# Reading a nanobody's interface with TrbB, swap by swap

The starting design is a 118-residue nanobody, modelled with its CDR3 loop lying along a strand of the target and its framework resting alongside. That target is TrbB, a thiol-disulfide isomerase involved in pilin assembly in the type-F conjugative transfer system of Enterobacterales.

Target sequence: MLTHLLTLLLLLVPSVAEAGTLDDIARLEKKKEEMPPSPPAEPAPVWFRLADGRPVNISHWQIVHFLRSDCVHCHRFNPVLKSVAQQTGLNVFVFSFDGMGDAIFPKVVPVSESVVKDFFAELPRATPTDFLINTRTLVTIPLSQGDISEEALKQRLMETFALAVELGVQ

Starting nanobody: QVQLQESGGGLVQPGGSLRLSCIASGRTFSIKDIGWFRQVPGKERTFVSGINWSGGSTYYVNSVKGRFTISRDRAKNTVYLQMNSLKPEDTAVYYCAAEVGFGIFDYWGQGTQVTVSS

Co-folded model of the target and the binder:
């Protein structure tokens, strides 16, 4: 919504280095005003190897991470999660029960009651808790709860992506 | 820090055979798995076959089982893909890729063209 207004304001600024969606609209010609916008770019594939040896493309998955800034287990787990996210290229979207982040995850969204109902219907409301979400389908799969080792988190990723393949979610 | 170079592609008739090679160099001690992927123009790259470097365990996509055989020669830092009973559907650019850590195939060769004309 806000991006459409900004796109119109920038029609006179072609070739802006970081103006992706706005740049696309600014290049519209008068006689092409009715043309649909360009489709969104597909993310570059990331091939993650499952336990059975088959790789899966994980580029459409992200991690949803629930924390509290005063959580001791989160302080131990957050560096582990950051490391795994960097190695896999998975983006981490962070909800905070107290609305505050930490040095590892400074950008957070305060958790809402609707988010709690959607994610914790069948899980204890504990931190840290992590999910995988598919950005195309919005299918959500529990990943882990509690502070676990990097090796354990890698194992959970293999198990969770294998489940996603069995469910036909890519 | 791992470099991969494919070779052995070419033009072959349906039912024919080709043997692809993937030579690894650089920090080859770090390699966990090597896989073959293929890409048809305009489509997403897909997995074909893989091999665990140290243990030799092999993996195949169903469409190539019984026709393709992956193997490795650790002394030569080379992985082979023997492709038999080739079909027009096997026409693609074939890439080898190495996984050196957390299960991600990060290192890729330049690709070798395989064309099966019908």
């Amino acid at each position: 919504m806000l991006t459409h207004l900004l796109t119109l304001l920038l029609l006179l600024v072609p070739s802006v280095a970081e103006a992706g969606t706005l740049d696309d609209i600014a290049r519209l010609e008068k006689k092409k005003e009715e043309m649909p916008p360009s489709p969104p770019a597909e993310p570059a594939p990331v091939w993650f190897r499952l336990a059975d040896g088959r790789p899966v493309n994980i580029s459409h998955w992200q991690i949803v991470h629930f924390l509290r800034s005063d959580c001791v287990h989160c302080h131990r787990f957050n560096p582990v999660l950051k490391s795994v996210a960097q190695q896999t290229g998975l983006n981490v979207f962070v909800f905070s029960f107290d609305g505050m982040g930490d040095a590892i995850f400074p950008k957070v969204v305060p958790v809402s009651e609707s988010v709690v109902k959607d994610f914790f219907a069948e899980l204890p409301r504990a931190t840290p808790t992590d999910f995988l979400i598919n950005t195309r389908t919005l299918v959500t799969i529990p990943l882990s709860q509690g502070d676990i080792s990097e090796e354990a988190l890698k194992q959970r990723l293999m198990e969770t992506f294998a489940l996603a393949v069995e469910l036909g979610v890519q | 820090q791992v470099q991969l170079q494919e070779s052995g592609g070419g033009l072959v008739q349906p039912g024919g055979s080709l043997r692809l090679s993937c030579i690894a160099s650089g920090r080859t001690f770090s390699i966990k798995d090597i896989g073959w992927f293929r890409q048809v123009p305009g489509k997403e790259r897909t997995f074909v076959s893989g091999i665990n470097w140290s243990g030799g365990s092999t993996y195949y996509v169903n469409s190539v089982k019984g026709r393709f055989t992956i193997s490795r020669d650790r002394a030569k830092n080379t992985v082979y893909l023997q492709m038999n009973s080739l079909k027009p559907e096997d026409t693609a650019v074939y890439y080898c890729a190495a996984e050196v850590g957390f299960g991600i195939f990060d290192y890729w060769g330049q690709g070798t063209q395989v064309t099966v004309s019908s």

Positions run sequentially along each chain, with no antibody numbering scheme. In CDR3, G103 and F105 form backbone hydrogen bonds with target R49 and W47, while F102 and I104 sit between target F48 and nearby helical residues. In CDR1, D33 makes a salt bridge with target R49. The framework's F37, F47, Y59 and W108 spread over target W47 and the stretch from D52 to P55.

Every structure here is predicted, and every binding verdict is computed from those structures rather than measured. Each mutant is built on and compared with the current lead, the best design so far.

1. Is binding gained or reduced with I to W at position 104? Reduced, and sharply, in the prediction. This CDR3 isoleucine nestles against target V46, F48 and T88, and with tryptophan the nanobody can no longer be placed reliably. Both side chains are hydrophobic, so bulk or shape is the likely problem. The starting design stays.

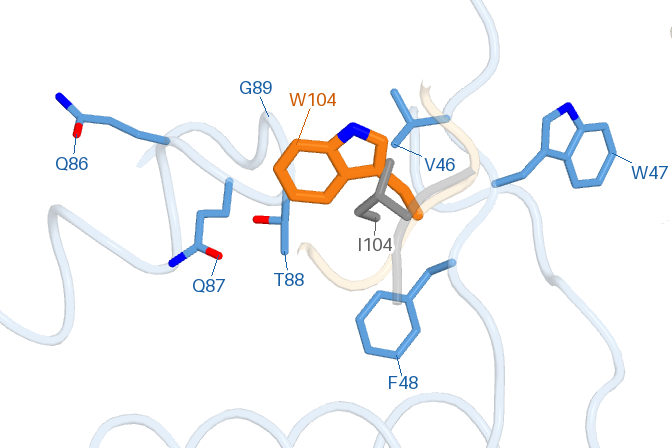
I to W at position 104, overlaid on the earlier pose, with the old side chain in gray, the new one in orange and target residues including V46, F48 and T88 in blue. Here and below, any dashes link polar atoms that lie close in one sampled model; the text counts only contacts that most of the models share.

2. Should I to M at position 34 be avoided? Yes, predicted binding drops. This CDR1 isoleucine has no consistent contact with the target, yet the methionine mutant lacks a dependable binding pose. Contacts don't explain the loss, though I34 may help hold the nanobody's own loops in shape.

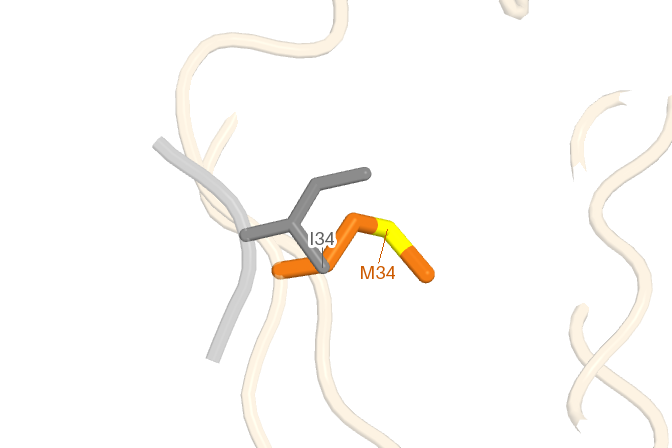
I to M at position 34, with no target residue close enough to be drawn.

3. What's the binding verdict on F to N at position 105? Unfavorable: much weaker predicted binding. Besides its backbone bond to target W47, this CDR3 residue lays its ring against target W47, R49 and P55. With asparagine, no convincing complex emerges. A small polar amide probably cannot replace that broad nonpolar surface.

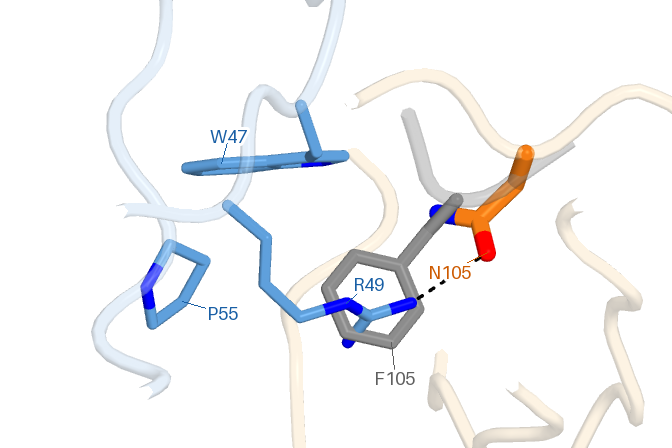
F to N at position 105, beside target W47, R49 and P55.

4. Is binding gained or reduced with D to H at position 33? Gained, by a large computed margin. The salt bridge from CDR1 to target R49 gives way to a hydrogen bond, and the side chain still rests against that arginine. Elsewhere, binder E99 picks up contact with target R49, binder F102 trades target V84 for M158, and binder E44 loses its hydrogen bond to target N57. Histidine's flat, polar ring may suit the arginine's flat tip, though these other shifts could contribute. This mutant becomes the current lead.

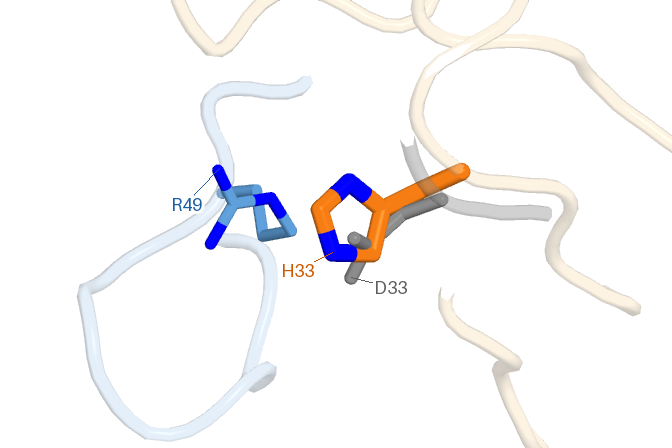
D to H at position 33, next to target R49.

5. Should Y to K at position 59 be avoided? Not necessarily; it's predicted to be about neutral. In the current lead, this CDR2 tyrosine leans on target G53 and R54, whereas lysine only grazes D52, G53 and R54. Giving up the ring costs little, which suggests its contacts are peripheral. With no clear gain, Y59 stays.

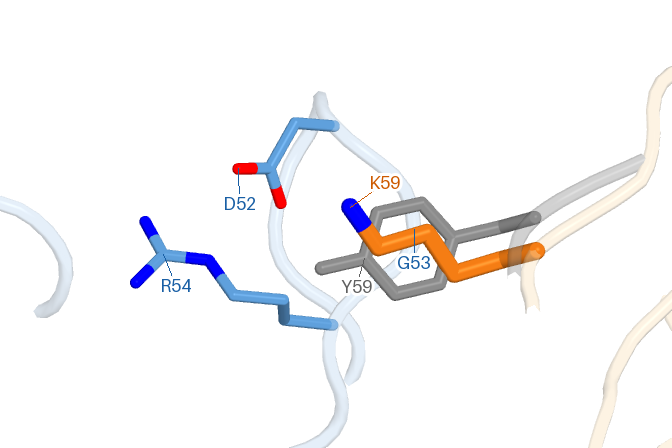
Y to K at position 59, near target D52, G53 and R54.

6. What's the binding verdict on F to E at position 105? Unfavorable: modelled binding is far weaker. Glutamate removes the ring that covers target W47, R49 and P55, and the nanobody's placement becomes uncertain. An acid near an arginine might look attractive, but as with asparagine, a polar group seems a poor substitute for hydrophobic contact here.

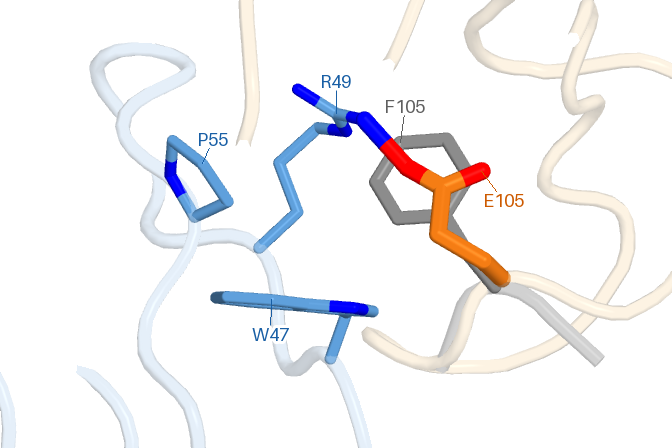
F to E at position 105, with target W47, R49 and P55.

7. Is binding gained or reduced with G to K at position 103? Gained, and the predicted gain is large. Glycine offers only a backbone hydrogen bond to target R49. Lysine keeps that bond and adds contact with target F48, R49 and M158, while binder E99 loses touch with R49. The new positive charge sits close to the arginine's, but the packing of lysine's long hydrocarbon stem apparently outweighs any repulsion. The current lead now carries H33 and K103.

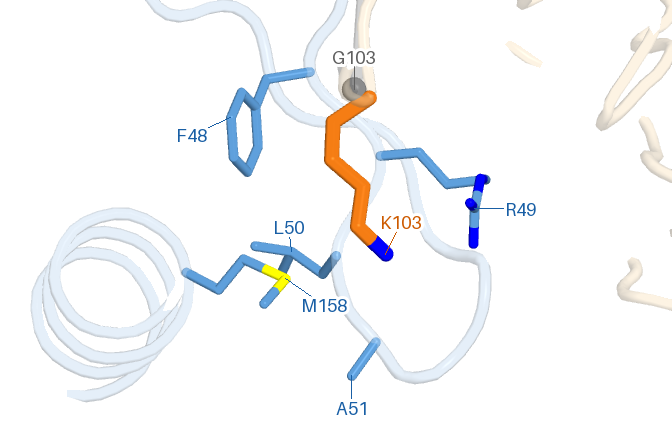
G to K at position 103, among target residues including F48, R49 and M158.

8. Should Y to P at position 59 be avoided? Yes, binding is expected to drop. Tyrosine touches target G53 and R54, while proline reaches only G53. Lost contact alone is an unlikely explanation, since lysine gets by with very little. Proline restricts the backbone and removes its amide hydrogen, which may distort this part of CDR2.

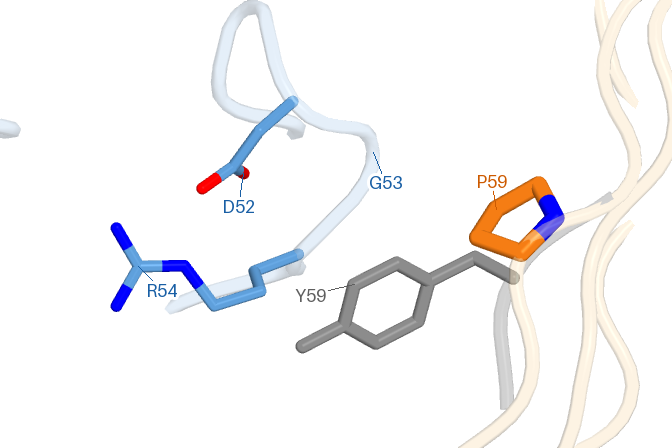
Y to P at position 59, facing target D52, G53 and R54.

9. What's the binding verdict on F to L at position 102? Unfavorable: computed binding falls steeply. In the current lead, this CDR3 phenylalanine bridges target F48 on the strand and T88, K154 and M158 on the helices. The leucine mutant has no well-defined pose. Leucine is hydrophobic too, but it is smaller and not flat, so it may fail to span the site.

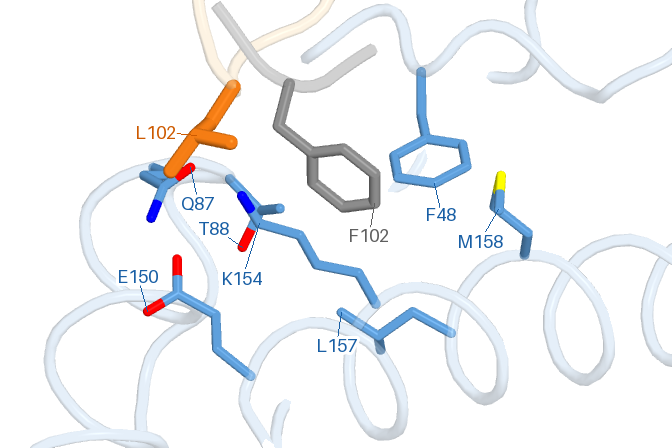
F to L at position 102, overlaid on the earlier pose, with target residues including F48, T88, K154 and M158.

10. Is binding gained or reduced with Y to W at position 59? Reduced, according to the prediction. Tryptophan keeps the contact with target G53, loses R54 and adds a hydrogen bond to the backbone of target D52. These contacts don't readily explain why it fares worse than lysine, though the bulky ring may be harder to accommodate. An extra hydrogen bond does not guarantee a better design.

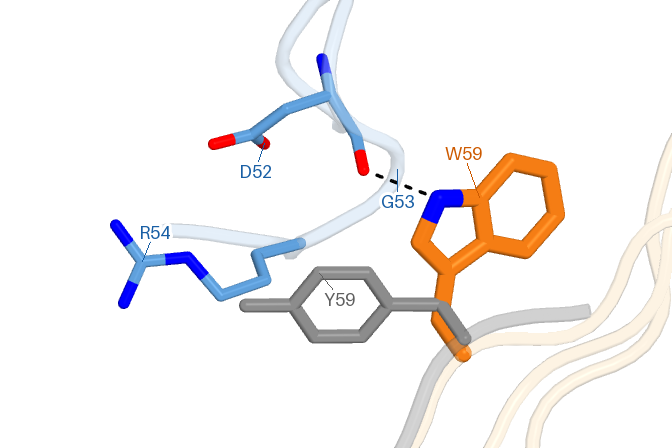
Y to W at position 59, alongside target D52, G53 and R54.

11. Should F to I at position 102 be avoided? Yes, predicted binding drops a long way. Where phenylalanine fits among target F48, T88, K154 and M158, isoleucine leaves the complex without a trustworthy arrangement. Taken with leucine, this suggests that being hydrophobic is not enough, and that the ring's reach and shape matter.

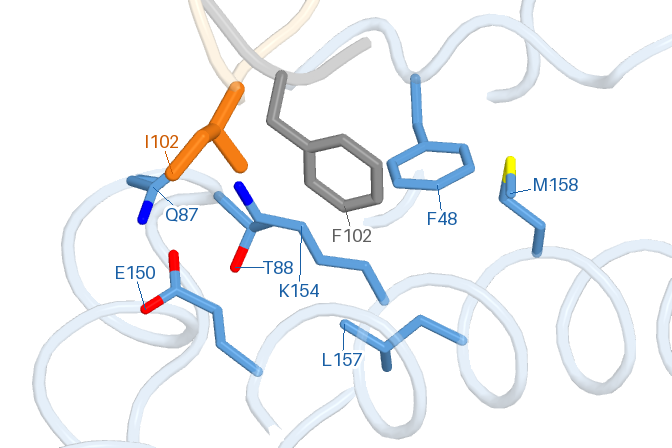
F to I at position 102, overlaid on the earlier pose, near target residues including F48, T88, K154 and M158.

12. What's the binding verdict on I to Q at position 104? Unfavorable: far weaker binding is predicted. Glutamine still meets target T88 but gives up isoleucine's contacts with V46 and F48. Binder E99 regains contact with target R49, which does not make up the difference. Both lost partners are nonpolar, so a polar amide is probably a poor match for them.

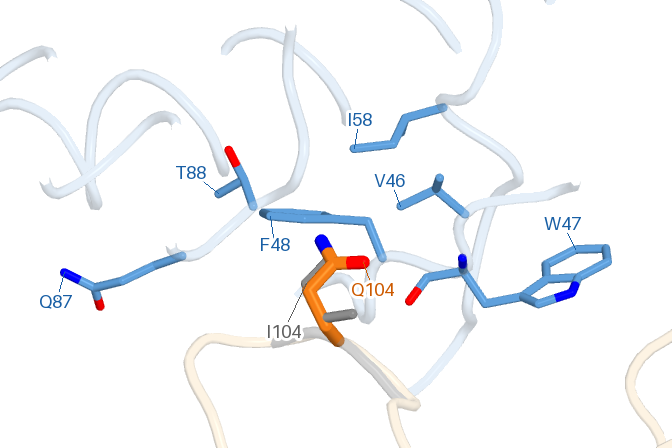
I to Q at position 104, with target residues including V46, F48 and T88.

13. Is binding gained or reduced with F to E at position 102? Greatly reduced, as modelled. The ring's contacts with target F48, T88, K154 and M158 give way to an unresolved pose. Glutamate could in principle pair with K154, but it lacks the aromatic surface and would likely bury a charge among mostly nonpolar neighbors.

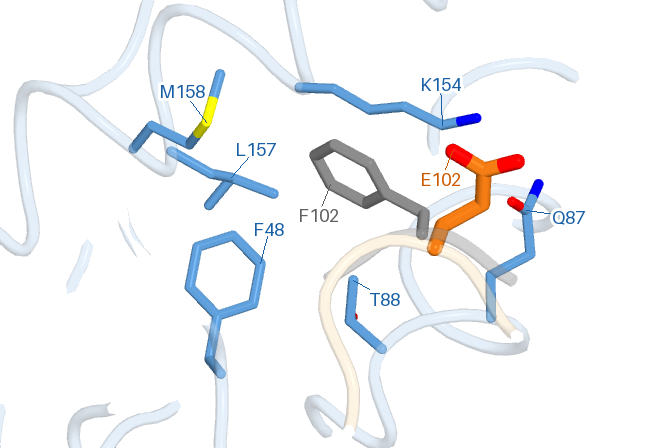
F to E at position 102, amid target residues including F48, T88, K154 and M158.

14. Should I to Y at position 104 be avoided? Yes, computed binding drops severely. With tyrosine replacing the isoleucine that sits against target V46, F48 and T88, the nanobody finds no settled position. The site seems to suit a compact nonpolar group, and tyrosine brings both a long, rigid ring and a polar hydroxyl.

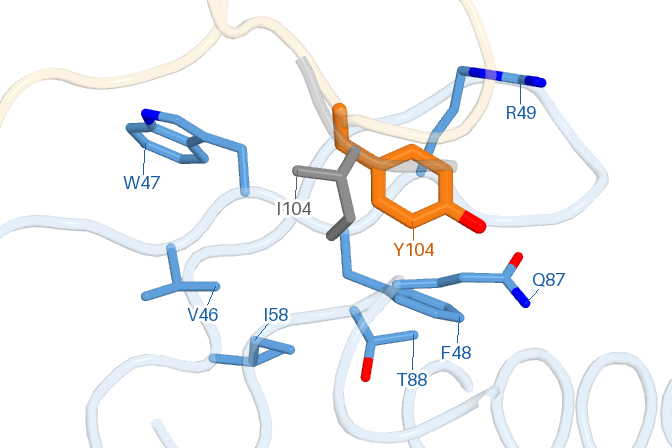
I to Y at position 104, beside target residues including V46, F48 and T88.

15. What's the binding verdict on I to W at position 104, now alongside H33 and K103? Unfavorable: predicted binding is again much weaker. Isoleucine still contacts target V46, F48 and T88 in the current lead, and tryptophan again yields no reliable complex. The gains elsewhere do not rescue what looks like a local mismatch in size.

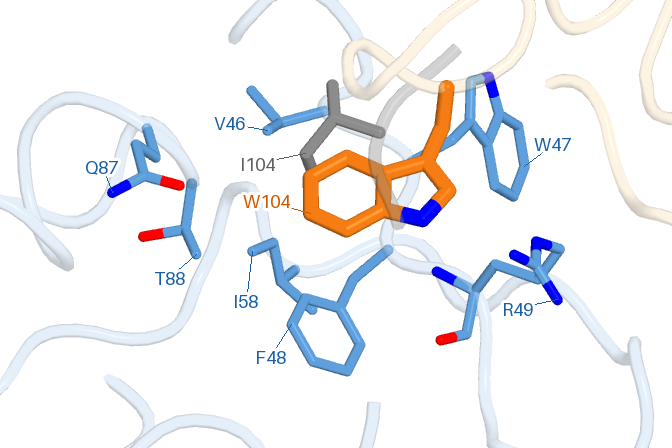
I to W at position 104, near target residues including V46, F48, I58 and T88.

The best design overall is mutant 7, which combines D to H at position 33 with G to K at position 103. It is predicted to bind far better than the starting nanobody, and its interface is modelled with confidence.

Final nanobody: QVQLQESGGGLVQPGGSLRLSCIASGRTFSIKHIGWFRQVPGKERTFVSGINWSGGSTYYVNSVKGRFTISRDRAKNTVYLQMNSLKPEDTAVYYCAAEVGFKIFDYWGQGTQVTVSS

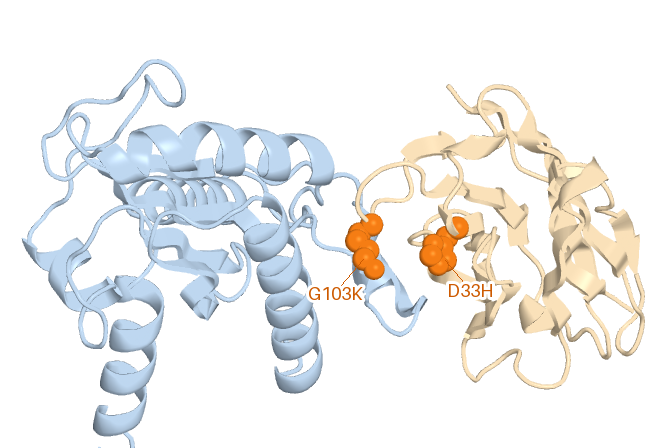
The whole final complex, with TrbB in pale blue, the nanobody in pale orange and the changed side chains, H33 and K103, as orange spheres.

So what does TrbB want from a binder? The predictions favor a CDR3 that pairs its backbone with the target strand at W47 and R49, then covers the surrounding surface with well-fitted side chains. That means phenylalanine at binder position 102 to bridge strand and helices, a compact hydrophobic isoleucine at 104 against target V46, F48 and T88, and phenylalanine at 105 over target W47, R49 and P55.

Around target R49, the predictions reward more than charge matching. They prefer a hydrogen-bonding histidine to aspartate at binder position 33, and a long lysine to glycine at 103. The framework aromatics F37, F47 and W108 cover the target's W47 and P55 patch, though no swap tests them. The final model also shows a salt bridge from binder E99 to target R49 and a hydrogen bond from binder E44 to target N57, but these pairings come and go between models and deserve less weight.

The swaps to avoid, on this computed evidence, are aliphatic or acidic residues at binder position 102, large aromatic or polar ones at 104, polar or acidic ones at 105, and methionine at 34. Position 59 accepts tyrosine or lysine about equally, while proline and tryptophan both lower predicted binding.